What stands out on this patch of the target? A tryptophan sits in a surface loop among prolines, and a crowd of aspartates surrounds it. The site offers one broad aromatic face in a strongly negative setting, so a binder can meet it with both greasy contact and positive charge.

What is the target, and what is the binder? The target is a DinB-like domain-containing protein from the Bacteroidota/Chlorobiota group. The binder is a nanobody, a single antibody domain that usually grips through three variable loops, CDR1 to CDR3, held on a framework. Residues are numbered straight along each chain, not by an antibody scheme.

Target sequence: MPPPRDLSPDARLRHELTALLRGGQAHAGLRALDGVPEAHVNDRVDGLPYSLYDLVWHLRYAQADLLEYATSDDYASKDWPDDYWPDAPADSGDWDRERAAFLRDLDTLVTLAETADLTAELDHAPGYTVLRQLLVAADHNSHHLGQIVALRRQLGLWPPPGEGHPDGV
Starting nanobody: EVQLVESGGGVVQPGGSLRLSCVASRITLGSSSTAWYRQTPGNQRDWLATISSKGRIKYADSVKGRFTVSRDNAKNTVYLQMNSLRPEDTALYYCRDKFSDYWGQGTLVTVSS

How far can the answers be trusted? The structures are computed, and so is every verdict on binding: each is a prediction that rests on how a modelled interface scores, not on a measurement.

Where does the starting nanobody sit? The tryptophan is target W85, and the nearby acids include target D79, D82, D83, D87 and D91. In the starting model, binder F99 in CDR3 packs against target P81, D82 and W85. Binder K98, next to it, forms a salt bridge (a pairing of opposite charges) with target D87. From CDR2, binder K54 pairs with target D79, and binder R56 with target D83 and D87. Each candidate below changes the parent, meaning the best design so far.

## S31D+S100N

What happens when S31 in CDR1 becomes aspartate and S100 in CDR3 becomes asparagine, both at once?

Prediction: binding is stronger, and the double mutant becomes the parent. The contacts do not say why. Neither serine has a steady contact with the target, and neither replacement gains one. Because the two mutations arrive together, the gain cannot be assigned to either.

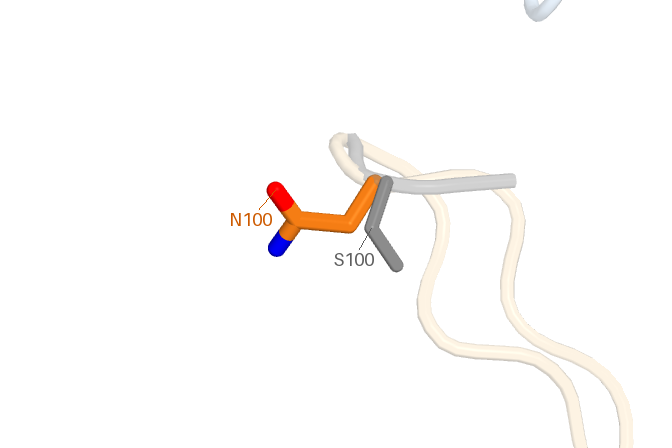
Close-up of S100N, with the old side chain gray and the new one orange; no target residue, which would be blue, is close enough to be drawn. Here and below, any dashes link polar atoms that lie close in one sampled model; only those that persist from model to model count as bonds in the text.

## K54G

What does the parent do when K54 in CDR2 becomes glycine, which has no side chain?

Prediction: the candidate scores above the parent and replaces it. That happens even though K54 packs on target D79 and forms a salt bridge with it, while G54 touches nothing steadily. The whole pose shifts. Binder Y37 now reaches the backbone of target D87 with an H-bond, and binder Q44 bonds to target N42 and packs on target P89. In exchange, binder W47 loses its packing on P89, and binder T50 loses both its packing on D87 and its H-bond to that residue's backbone. A plausible inference is that the new arrangement repays the lost charge pair.

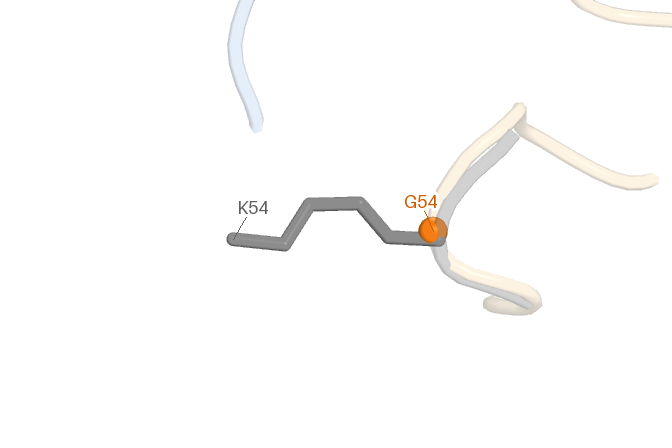
Close-up of K54G, with the old binder laid onto the new pose; no target residue is close enough to be drawn.

## R56K

Can R56 in CDR2 be exchanged for lysine, the other common positively charged residue?

Prediction: binding is unchanged, so the parent stays as it is. In the parent, R56 packs on target D79 and forms salt bridges with target D79 and D83. K56 keeps both salt bridges but not the packing. The likely reason for the tie is that the positive charge, which both residues carry, does most of the work here.

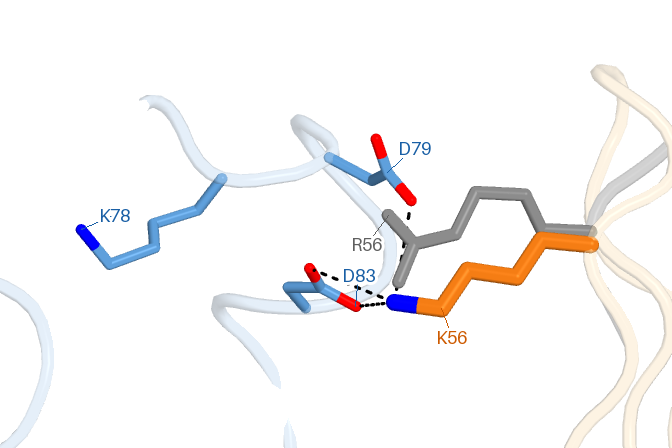
Close-up of R56K with target K78, D79 and D83.

## K58H

What if K58, near the end of CDR2, becomes histidine?

Prediction: binding is much weaker, and the parent is kept. K58 forms salt bridges with target D82 and D87. H58 manages only an H-bond to D87 and some packing against it. The pose moves as well: binder R56 gains a salt bridge with D87, W47 packs on P89 and T50 bonds to the backbone of D87, but the H-bonds from binder S33, Y37 and Q44 disappear. Histidine is mostly uncharged at neutral pH, so it is probably a poor stand-in for lysine between two acids.

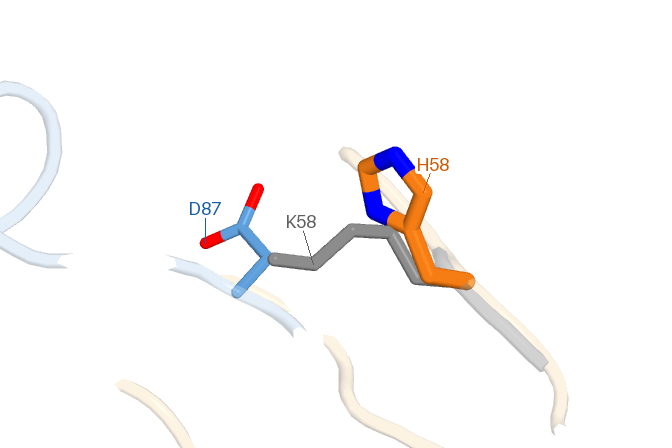
Close-up of K58H with target D87, the old binder laid onto the new pose.

## S52T

What does one extra methyl group do at position 52 in CDR2, where serine becomes threonine?

Prediction: this candidate is predicted to improve binding, and it becomes the parent. The contact list hardly changes, since S52 packs on target D82 and so does T52. Threonine keeps serine's hydroxyl and is slightly larger, so it may fill the space beside D82 a little better, though the contacts alone do not prove it.

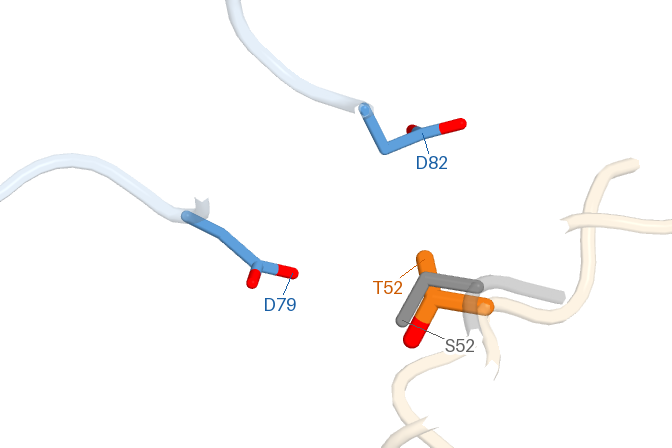
Close-up of S52T with target D79 and D82.

## R56T

And if R56 in CDR2 becomes threonine, which is shorter and uncharged?

Prediction: the candidate scores below the parent, which is retained. R56 packs on target D79 and pairs with target D79 and D83; T56 makes only slight contact with D79, and both salt bridges are gone. Set beside R56K, which keeps the charge and holds level, this suggests that the positive charge is what matters at position 56.

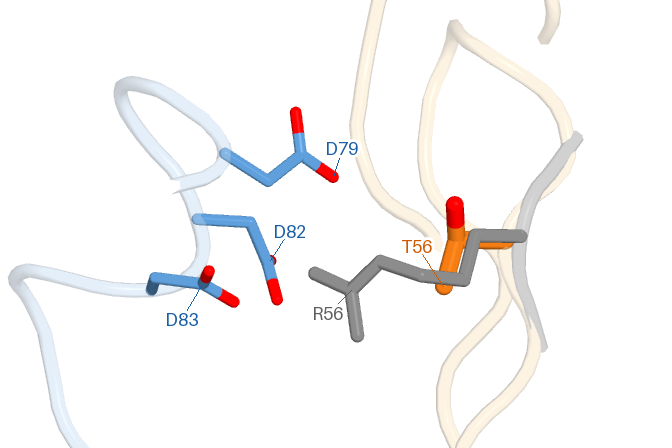
Close-up of R56T with target D79, D82 and D83.

## S33I

How does the parent respond when S33 in CDR1 becomes isoleucine?

Prediction: binding is greatly reduced, and the parent does not change. S33 makes an H-bond to target D82. With I33, the modelling no longer settles on a docking that can be trusted, so no new contacts can be read. Isoleucine is bulkier and has no polar group in its side chain, so it cannot replace that H-bond, which is a reasonable explanation for the loss.

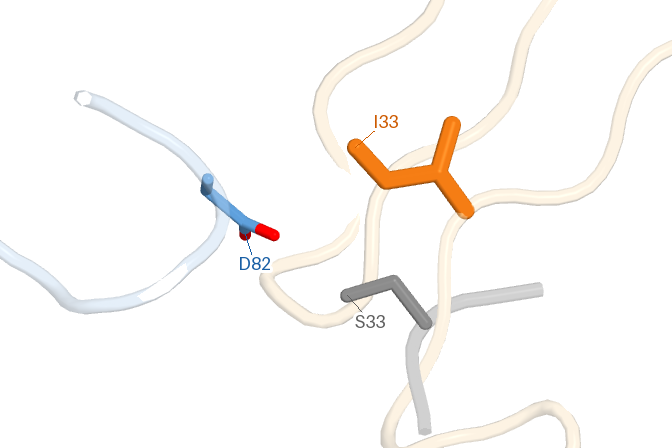
Close-up of S33I with target D82.

## K98Y

What becomes of the interface when K98 in CDR3 turns into tyrosine, trading charge for an aromatic ring?

Prediction: this mutation is predicted to impair binding severely, and the parent stands. K98 is the busiest side chain in the parent. It forms salt bridges with target D82 and D87, makes H-bonds to the backbone of D82 and W85, and packs on W85. With Y98 the model finds no reliable placement. Tyrosine could in principle stack on a tryptophan, but it carries no positive charge to offer the two aspartates, and that is the likeliest problem.

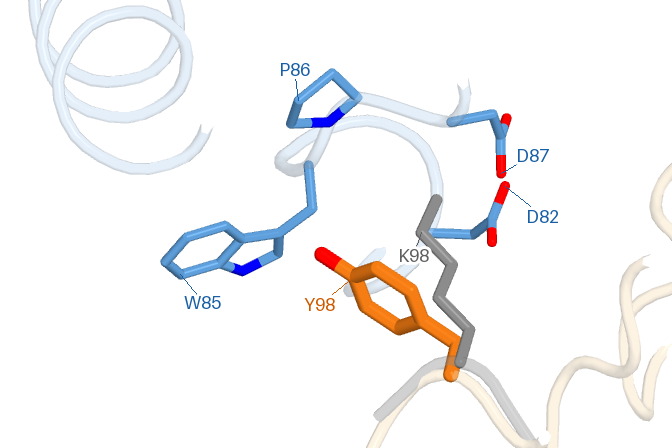
Close-up of K98Y with target D82, W85, P86 and D87, the variant laid onto the parent's pose.

## S33H+K98N

What do histidine at position 33 in CDR1 and asparagine at position 98 in CDR3 do together?

Prediction: the pair scores far below the parent, which is carried on. It puts at risk the H-bond from S33 to target D82 and the whole K98 network around D82, W85 and D87, and no dependable docking emerges. Asparagine is polar but neutral, so losing the charge at 98 could be enough on its own, as K98Y hints. What H33 contributes cannot be separated.

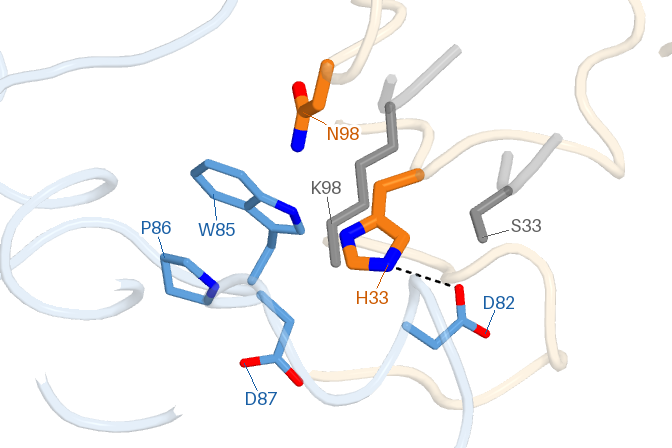
Close-up of K98N and S33H with target D82, W85, P86 and D87.

## T50S

Does T50, at the start of CDR2, tolerate serine, which differs by a single methyl group?

Prediction: binding is weaker, and the parent remains. The listed contacts do not explain it, because T50 makes an H-bond to target D87 and S50 makes one too. The missing methyl group is the only chemical difference, so a small loss of fit is possible.

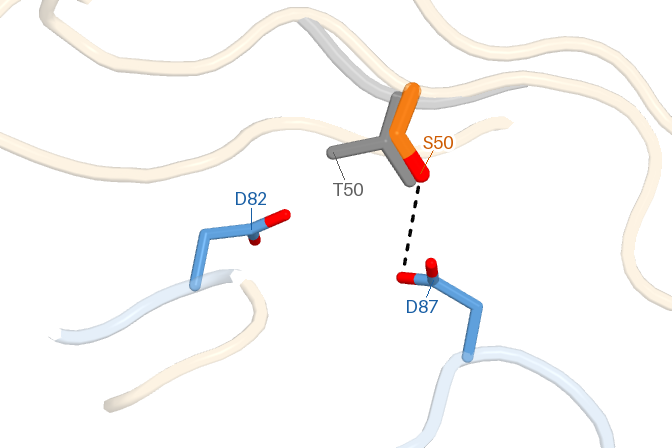
Close-up of T50S with target D82 and D87.

## S33H+F99N

What if S33 in CDR1 becomes histidine while F99 in CDR3 becomes asparagine?

Prediction: binding is much reduced, and the parent is unchanged. F99 packs on target P81, D82 and W85, and S33 bonds to D82; the altered binder has no docking worth reading in detail. Asparagine is small and polar, a weak substitute for an aromatic ring against tryptophan and proline. Still, both mutations arrive together, so the blame cannot be divided.

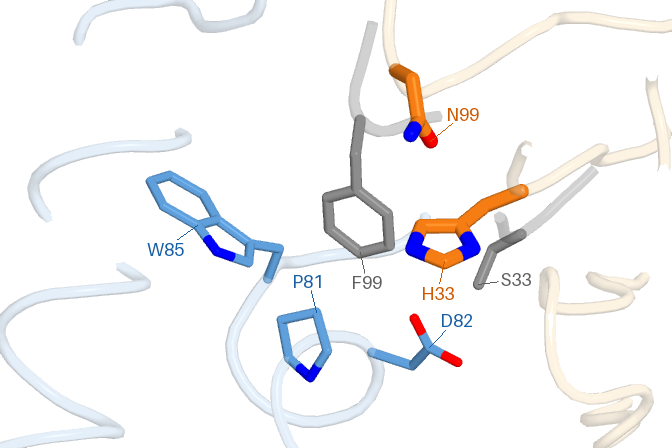
Close-up of F99N and S33H with target P81, D82 and W85.

## T50E

What does a negative charge do at position 50 in CDR2, with glutamate in place of threonine?

Prediction: the candidate is far weaker than the parent, which keeps its place. T50 makes an H-bond to target D87, while E50 leaves the model without a convincing pose. Glutamate is larger than threonine and would bring a negative charge towards an aspartate, so repulsion probably contributes.

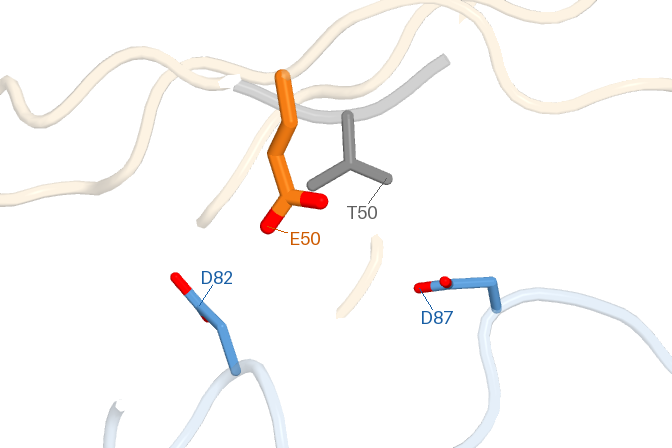
Close-up of T50E with target D82 and D87.

## T50Y

And a large aromatic side chain at the same position, with T50 becoming tyrosine?

Prediction: binding is severely impaired, and the parent holds. The H-bond from T50 to target D87 has no readable successor, since the docking with Y50 is not trustworthy. Tyrosine has a hydroxyl, as threonine does, and no charge, so its much greater size is the more likely obstacle.

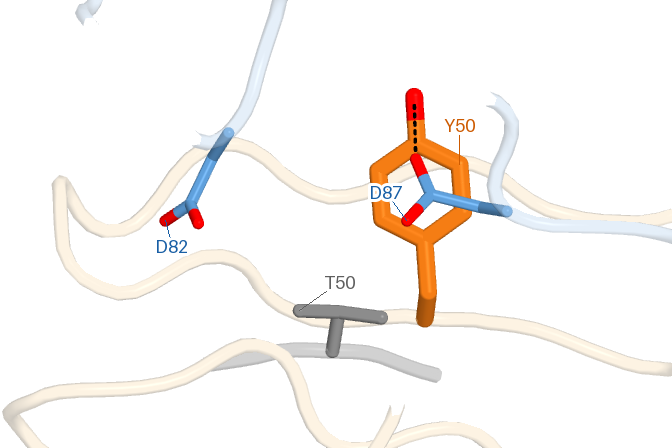
Close-up of T50Y with target D82 and D87.

## T50M

What about methionine at position 50, long and flexible but uncharged?

Prediction: this candidate also scores far below the parent, which is kept. T50's H-bond to target D87 is lost from view, and M50 yields no pose to rely on. Methionine is bigger than threonine and has no hydroxyl, and either difference could account for the drop.

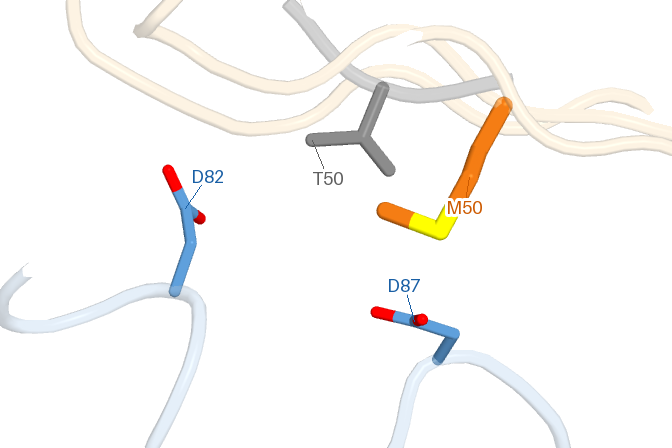
Close-up of T50M with target D82 and D87.

## R96M

Does it matter if R96 in CDR3 gives up its positive charge and becomes methionine?

Prediction: binding is weaker, and the parent stays. On charge alone this is surprising, because R96 sits near target R44, a like charge, and M96 removes that clash while making only slight contact with R44. The pose shifts, however. Binder Y37 loses its H-bond to the backbone of target D87, and Q44 loses its contacts with N42 and P89. W47 packs on P89, T50 bonds to the backbone of D87, and the backbone of S53 bonds to D82 instead. The lost framework contacts may outweigh those gains, but the contacts do not settle the matter.

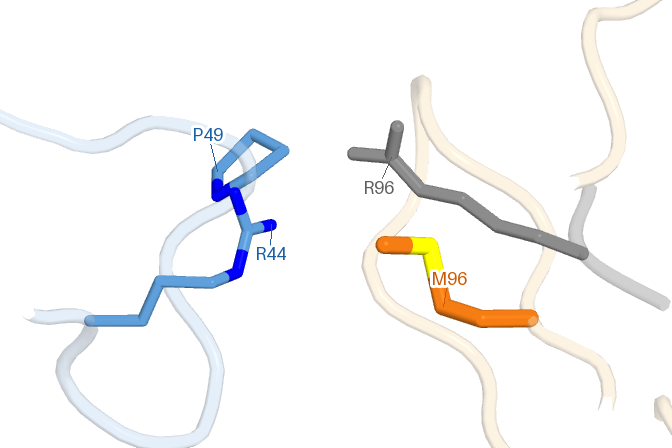
Close-up of R96M with target R44 and P49.

## K98V+F99R

What if the neighbours K98 and F99 in CDR3 become valine and arginine, so that the positive charge moves one place along?

Prediction: binding is drastically reduced, and the parent is retained. K98's salt bridges with target D82 and D87 and F99's packing on P81, D82 and W85 are both put at stake, and no credible docking follows. A charge at 99 evidently does not make up for the two changes, perhaps because it points from a different place. K98Y shows that losing K98 can be enough, so the effect of R99 stays unknown.

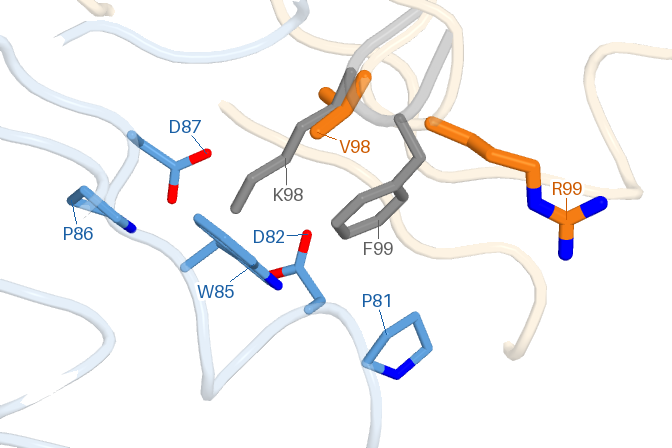
Close-up of F99R and K98V with target P81, D82, W85, P86 and D87, the variant laid onto the parent's pose.

## S33I+F99I

What happens when S33 in CDR1 and F99 in CDR3 both become isoleucine?

Prediction: the double mutant is far worse than the parent, which goes forward untouched. The H-bond from S33 to target D82 and the aromatic packing of F99 on P81, D82 and W85 give way to a model with no settled pose. S33I alone already does similar harm, so this result says little about whether a greasy but non-aromatic residue could serve at 99.

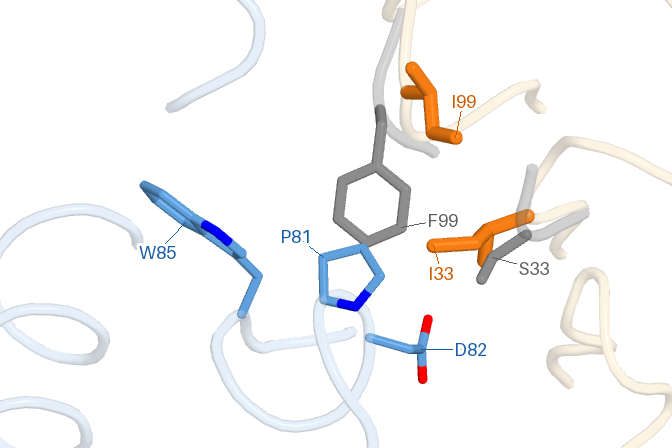
Close-up of F99I and S33I with target P81, D82 and W85, the variant laid onto the parent's pose.

## T50F+K98T

What do phenylalanine at position 50 in CDR2 and threonine at position 98 in CDR3 do in combination?

Prediction: binding is much weaker, and the parent stands. T50's H-bond to target D87 and K98's contacts with D82, W85 and D87 are all in play, and the model offers no firm docking in their place. F50 is large and T98 is uncharged, so either could be responsible, in line with the other candidates at these positions.

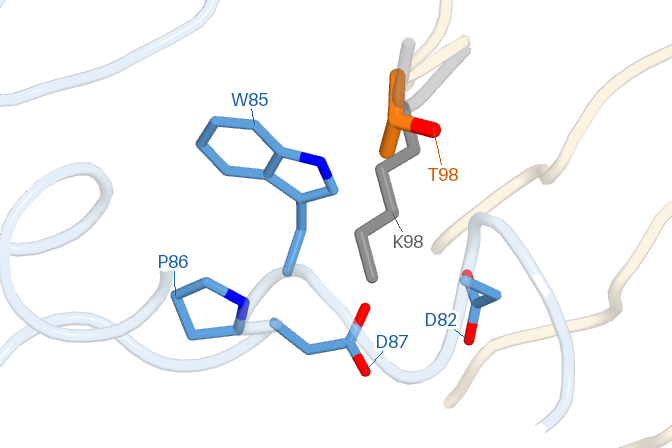
Close-up of K98T with target D82, W85, P86 and D87, the variant laid onto the parent's pose.

## The best design

Which design comes out on top? It is the parent carrying S31D, S100N, K54G and S52T, and its predicted binding is far stronger than that of the starting nanobody.

Best nanobody: EVQLVESGGGVVQPGGSLRLSCVASRITLGDSSTAWYRQTPGNQRDWLATITSGGRIKYADSVKGRFTVSRDNAKNTVYLQMNSLRPEDTALYYCRDKFNDYWGQGTLVTVSS

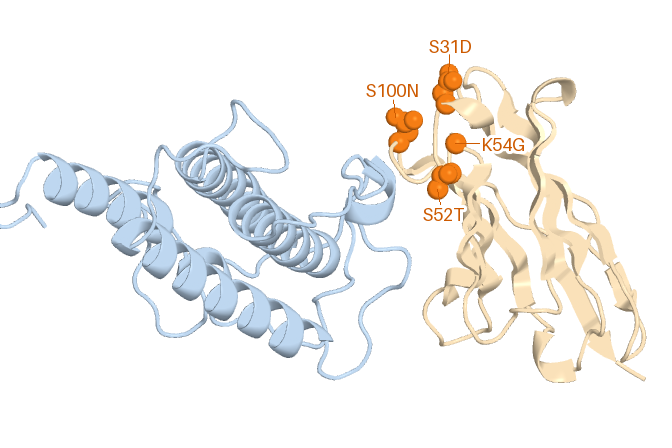
The whole final complex, with the target pale blue, the binder pale orange, and the side chains that differ from the start shown as orange spheres.

## What this target wants from a binder

Which positions carry the interface? The predictions favor positive charge facing the target's aspartates. At binder position 98, lysine spans target D82 and D87 and also lies against W85; every uncharged replacement fails badly, though only tyrosine was tried alone. Position 58 also favors lysine over histidine. Position 56 needs a positive charge, but arginine and lysine serve equally well.

Where does size matter? Position 50 favors threonine: serine is somewhat worse, and larger side chains, charged or not, are much worse. Position 52 favors threonine over serine beside target D82. At position 33, a small polar serine suits D82 and isoleucine does not; histidine was tried only in company, so it remains open.

What should meet the tryptophan? In the best model, binder F99 packs on target W85 and P81. Keeping that aromatic ring is the cautious choice, but each replacement came with a second mutation, so the need for it is not proven.

What should be avoided? The predictions argue against giving up the charge at 98 or 58, and against bulk or negative charge at 50. They also warn against judging a residue by its own contacts alone. K54 gives up a salt bridge and the design improves, while R96 sits near a like charge and its replacement by methionine still hurts.